Biochemist: The target is a bacterial uridine/cytidine kinase: MPLLIGIAGGSASGKTTLAHGLVHELGPERVLWLLQDSYYRELGGLTLEQRALHNFDHPDAFETPLLCRHLDELLAGGEVVVPEYDYTTHLRKHTGVRCQAREFILLDGILVLHEPELRARMGLKVYMDSEPRICLQRRIDRDTVYRARTEEEVIRQFTTQVEPMYRQYVEPSKQYADIVIADGTTKEKAVQDVLRRLSQ

The starting nanobody, numbered sequentially along its chain, is: QVQLQESGGGLVQAGGSLRLSCAASGTISSIGISGWYRQAPGKQREWVAGIDYRGDIDYADFVKGRFTISRDNAKNTVFLQMNSLKPEDTAVYYCNRQVAGLTLDDSPWGKGTQVTVSS

Structural biologist: Nothing here is measured; all structures and effects on binding are model predictions.

Biochemist: What comes of tryptophan in place of Ile31 in CDR1 and lysine in place of Tyr53 in CDR2?

Structural biologist: Predicted affinity falls sharply. Ile31 originally packs against target Tyr85, and Tyr53 hydrogen-bonds to target Asp37. The variant has no reliable pose, so the cause is unclear.

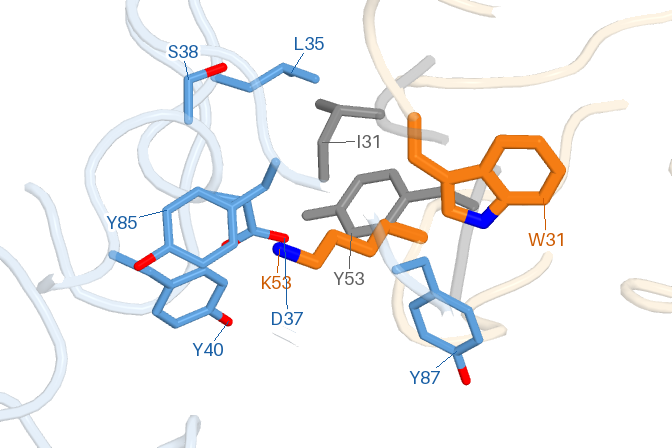
Lys53 and Trp31 near target Asp37, Tyr85 and Tyr87, with old side chains gray, new ones orange and target residues blue. These views use one predicted model apiece and draw its polar contacts as dashes; the description keeps to bonds found in a majority of the models.

Biochemist: And leucine in place of Ile31, with histidine in place of Gly101 in CDR3?

Structural biologist: That underperforms in silico. Leu31 trades target Tyr85 for Leu35 and Ser38. His101 keeps glycine's backbone hydrogen bond to target Trp33 and adds packing, so extra contact alone seems insufficient.

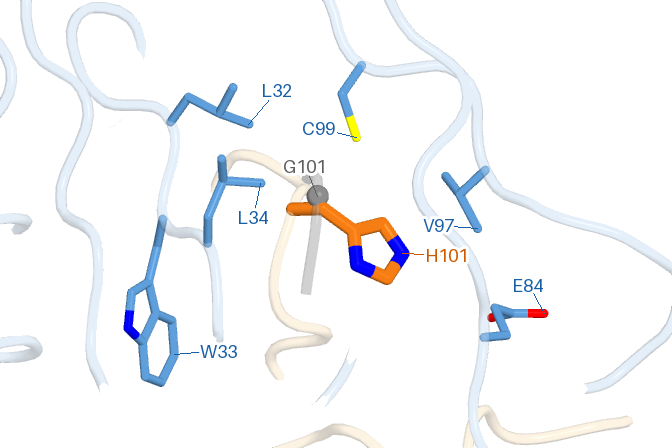
His101 beside target Trp33, Leu34, Val97 and Cys99.

Biochemist: What about asparagine in place of Tyr53 and methionine in place of Leu102?

Structural biologist: The score is essentially unchanged, so the parent sequence stays. Asn53 preserves the hydrogen bond to target Asp37, suggesting the ring is dispensable. Met102 only grazes target Val97, where leucine packs.

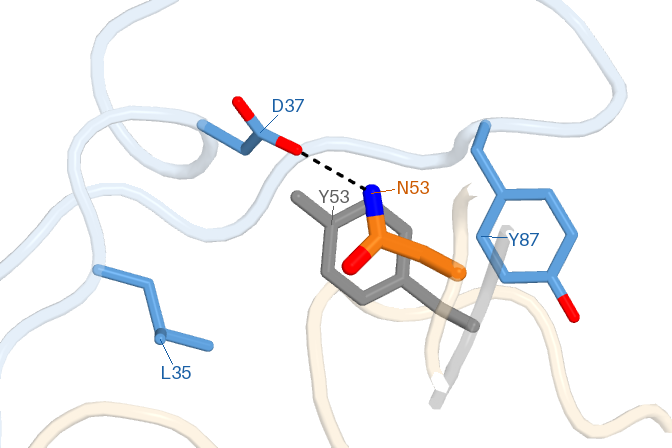
Asn53 with target Asp37 and Tyr87.

Biochemist: Valine in place of Ile51 and tyrosine in place of Gly101?

Structural biologist: They are predicted to destabilize the complex severely. Ile51 normally rests on target Tyr146 and Gly101 pairs with Trp33, but no dependable pose emerges to explain the loss.

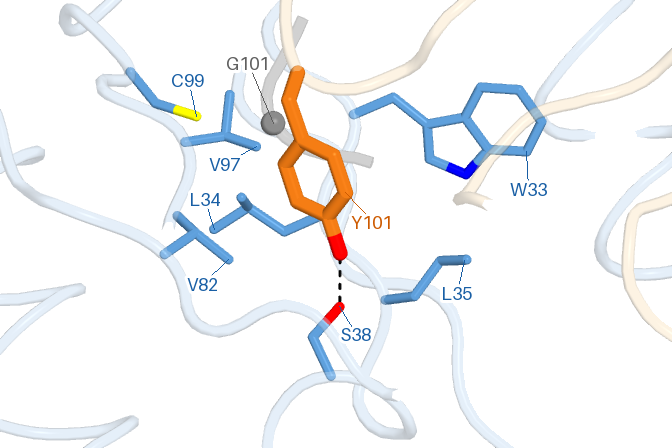
Tyr101 near target Trp33, Val82 and Val97.

Biochemist: How about arginine in place of Tyr53 and asparagine in place of Asp106?

Structural biologist: The pair is inferior by the score. Arg53 turns the hydrogen bond with target Asp37 into a salt bridge, while Asn106 forfeits one with target Arg102, possibly a poor exchange.

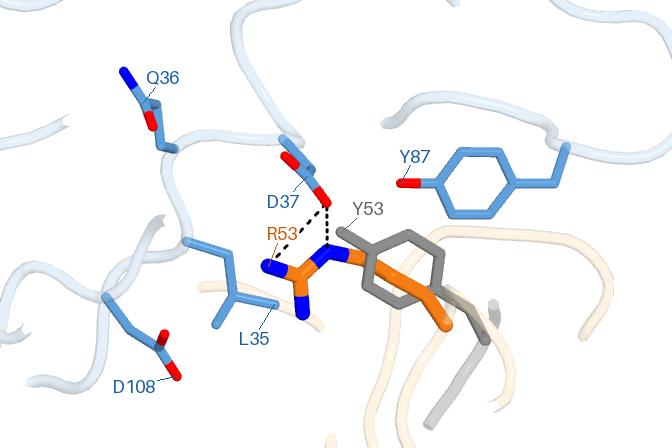
Arg53 with target Asp37 and Tyr87.

Biochemist: What of glutamate in place of Asp58 and asparagine in place of Asp105?

Structural biologist: Predicted affinity rises, and both changes enter the parent sequence. Asp58 contacts only target Thr17; the longer glutamate also reaches Gly14, Thr16 and the Thr17 backbone, whose amide should suit a carboxylate. Asn105 still packs on target Pro28 but removes a negative charge near Glu29. Either could account for the gain.

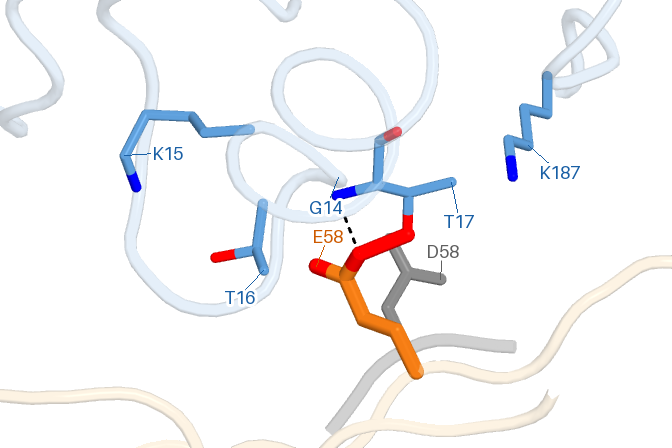
Glu58 against target Gly14, Thr16 and Thr17.

Biochemist: Next, aspartate in place of Ser29 and asparagine in place of Gly55?

Structural biologist: They tie with the parent sequence in silico and are dropped. Asp29 loses serine's hydrogen bonds to target Asp86 and Tyr87 and approaches the like-charged Glu84, though new contacts from binder residues 28 and 30 may compensate. Position 55 stays peripheral.

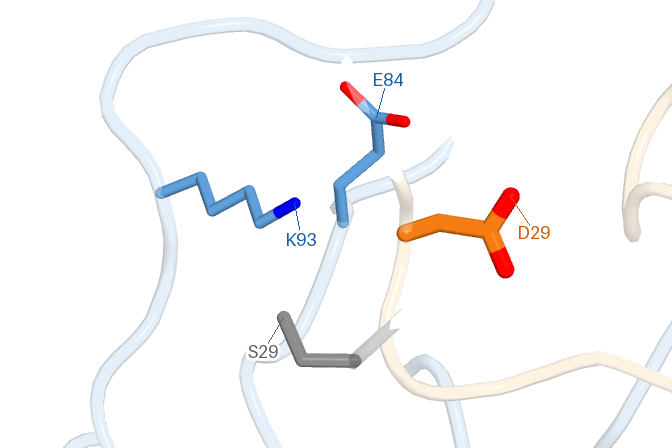
Asp29 near target Glu84 and Lys93, with the old binder overlaid on the new pose.

Biochemist: Tyrosine in place of Ile28 and proline in place of Ala100?

Structural biologist: These are expected to help, and both join the parent sequence. Tyr28 only brushes target Tyr87, losing a backbone hydrogen bond, and Pro100 packs on target Leu35 as alanine does. Proline may stiffen CDR3, and framework Trp47 gains a hydrogen bond to target His20, but the cause remains uncertain.

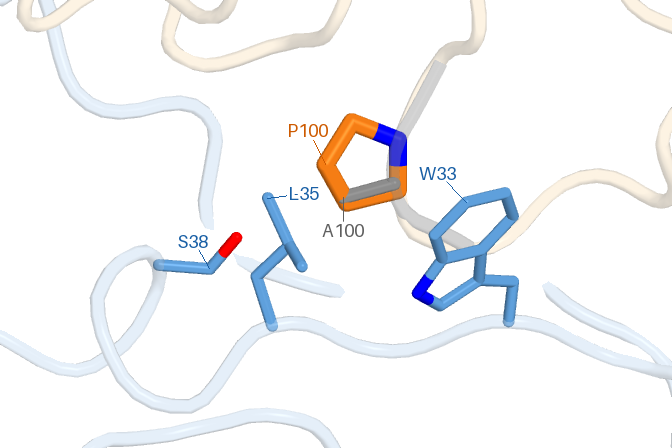
Pro100 beside target Trp33 and Leu35.

Biochemist: Arginine in place of Ser30, and arginine in place of Tyr59?

Structural biologist: Predicted affinity holds level, and neither is kept. Position 30 exchanges hydrogen bonds to target Glu84 and Lys93 for backbone pairing with Tyr85 and nearby packing. Position 59 hardly engages the target either way.

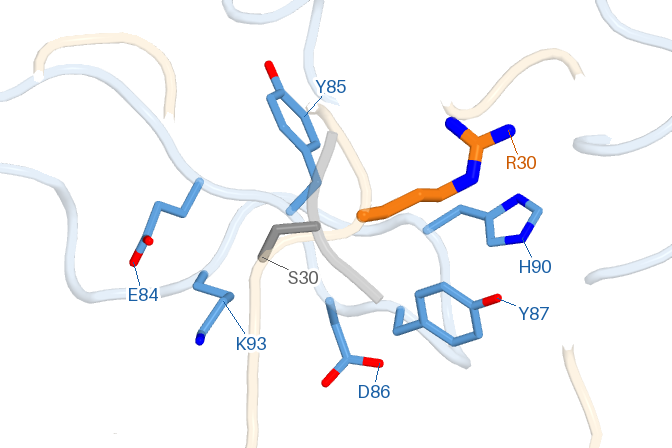
Arg30 with target Tyr85, Tyr87 and His90.

Biochemist: Tyrosine in place of Ile33, together with tyrosine in place of Gly101?

Structural biologist: This underperforms badly in silico. Tyr33 extends isoleucine's packing to target Thr17 and His20, and Tyr101 adds Leu35, Val82 and Val97. However, the pose shifts and CDR1 loses hydrogen bonds, suggesting the rings are too bulky together.

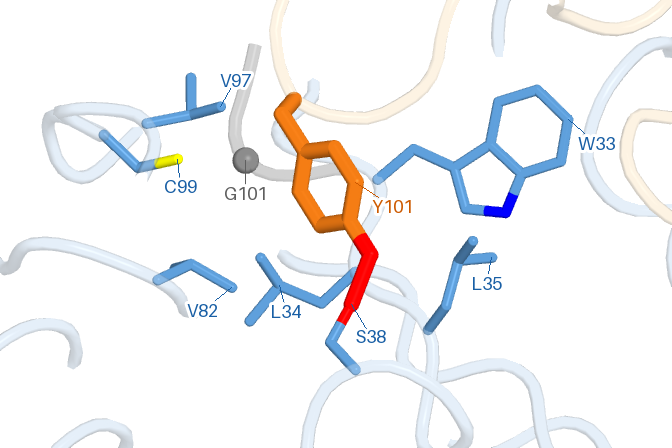
Tyr101 among target Leu35, Ser38, Val82 and Val97.

Biochemist: Threonine in place of Glu58 and tryptophan in place of Leu104?

Structural biologist: They are expected to hurt considerably. Glu58 hydrogen-bonds to the target backbone at Gly14, Thr16 and Thr17; short, neutral threonine merely packs on Thr17. That probably outweighs Trp104 adding target Pro28 to the existing Val23 contact.

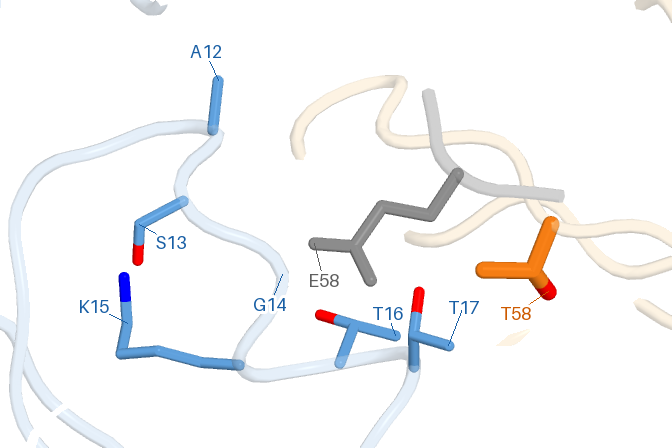
Thr58 near target Gly14, Thr16 and Thr17.

Biochemist: Histidine in place of Tyr53 and alanine in place of Asp56?

Structural biologist: This is superior by the score and becomes the parent sequence. His53 retains the hydrogen bond to target Asp37. Ala56 still packs on target Ala12 but surrenders a hydrogen bond to Ser11 and a salt bridge with Arg142. Perhaps burying aspartate costs more than those repay, or binder Ser30's new backbone pairing with target Tyr85 helps.

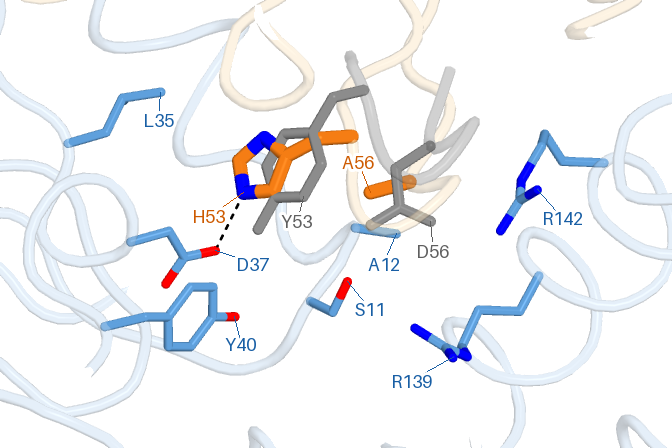
His53 and Ala56 with target Ala12, Asp37 and Arg142.

Biochemist: Phenylalanine in place of Tyr28 and leucine in place of Ile31?

Structural biologist: Predicted affinity falls. Phe28 leaves target Tyr87, where Tyr28 now packs. Leu31 keeps target Asp37 and Tyr85 but loses Tyr40, and binder Ser30's backbone pairing disappears, so CDR1 may sit less well.

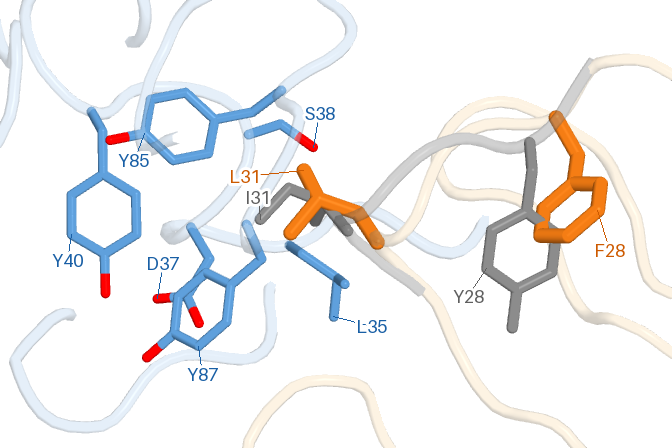
Leu31 and Phe28 near target Tyr40, Tyr85 and Tyr87.

Biochemist: Tryptophan in place of Ile51 and alanine in place of Gly101?

Structural biologist: The variant is far inferior by the score. Trp51 loses isoleucine's packing on target Arg142, and Ala101 abandons the backbone bond to target Trp33 for contact with Val23. Either change could drive the accompanying shift in pose.

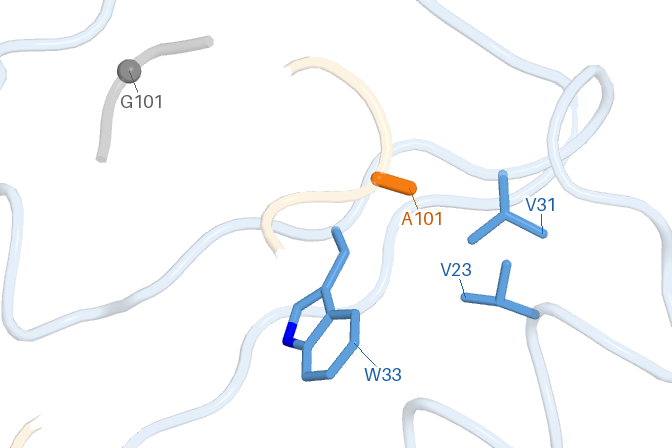
Ala101 near target Val23 and Trp33, with the old binder overlaid on the new pose.

Biochemist: Alanine in place of Ser30 and leucine in place of Gly55?

Structural biologist: They are expected to make little difference and are set aside. Ala30 keeps the bond to target Tyr85, which uses only backbone atoms. Leu55, like glycine, just skims target Arg142.

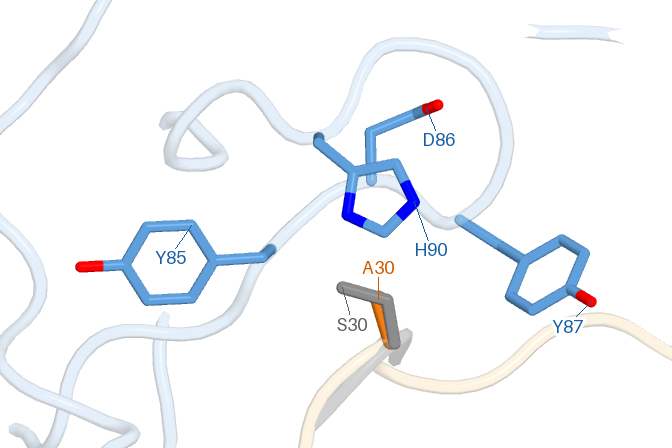
Ala30 beside target Tyr85 and Tyr87.

Biochemist: Valine in place of Ile33 and serine in place of Gly101?

Structural biologist: That is predicted to destabilize the complex greatly. The smaller Val33 keeps target Thr16 but loses Trp33 and Leu35. Ser101 packs on target Val82, Val97 and Cys99 but drops the backbone bond. Both changes plausibly loosen the hold on that strand.

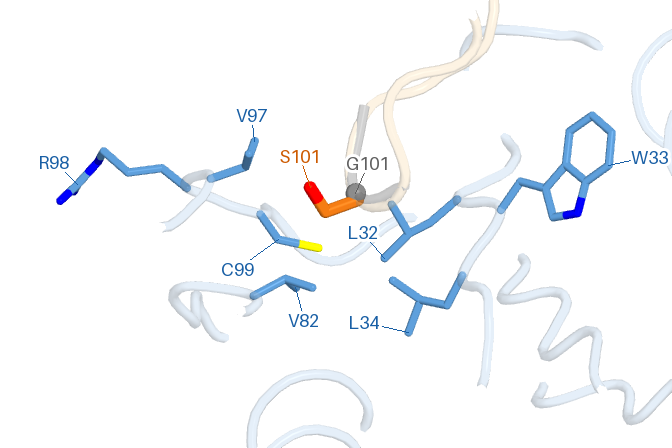
Ser101 near target Trp33, Val82, Val97 and Cys99.

Biochemist: Threonine in place of Ile31 and phenylalanine in place of Ile57?

Structural biologist: The pair underperforms in silico. Thr31 hydrogen-bonds to the backbone of target Tyr85 but gives up packing on Asp37, Tyr40 and Tyr85. Phe57 spreads from target Arg142 to Arg138 and Arg139, apparently without making up the difference.

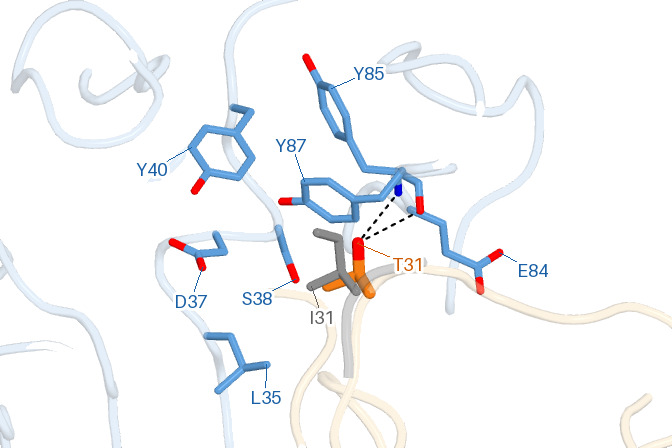
Thr31 with target Ser38, Tyr40 and Tyr85.

Biochemist: Which design comes out best?

Structural biologist: The one carrying Tyr28, His53, Ala56, Glu58, Pro100 and Asn105, far superior to the start by the score and with a confidently predicted interface: QVQLQESGGGLVQAGGSLRLSCAASGTYSSIGISGWYRQAPGKQREWVAGIDHRGAIEYADFVKGRFTISRDNAKNTVFLQMNSLKPEDTAVYYCNRQVPGLTLNDSPWGKGTQVTVSS

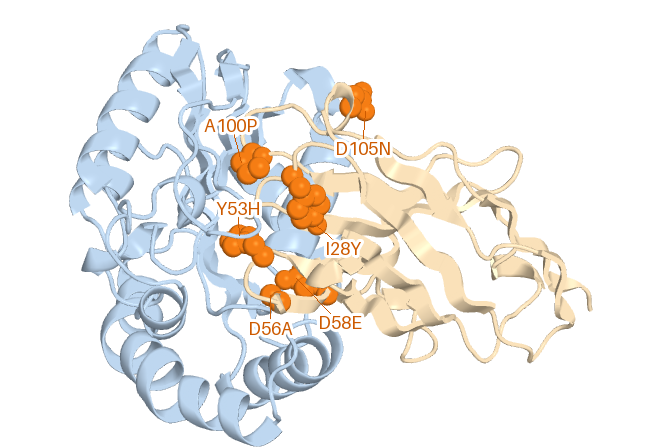
The final complex, with the target pale blue, the binder pale orange and the changed side chains as orange spheres.

Biochemist: So what does this target want from a binder?

Structural biologist: The predictions favor glutamate at binder position 58, reaching the target backbone from Gly14 to Thr17, and a neutral hydrogen-bonding residue at 53 facing target Asp37. Binder Arg54, never varied, forms salt bridges with target Asp37 and Asp57, while framework Tyr37 and Trp47 hold target His20.

They also favor isoleucine at 31 against target Tyr40 and Tyr85, isoleucine at 33 against Trp33 and Leu35, and glycine at 101 for backbone pairing with Trp33. Tyrosine at 28, alanine at 56, proline at 100 and an uncharged 105 accompany the gains, while 30 and 55 look tolerant.

Avoid replacing Gly101, Ile31, Ile33 or Ile51, putting lysine or arginine at 53, or shortening Glu58. Changes always come in pairs, so each preference is an inference.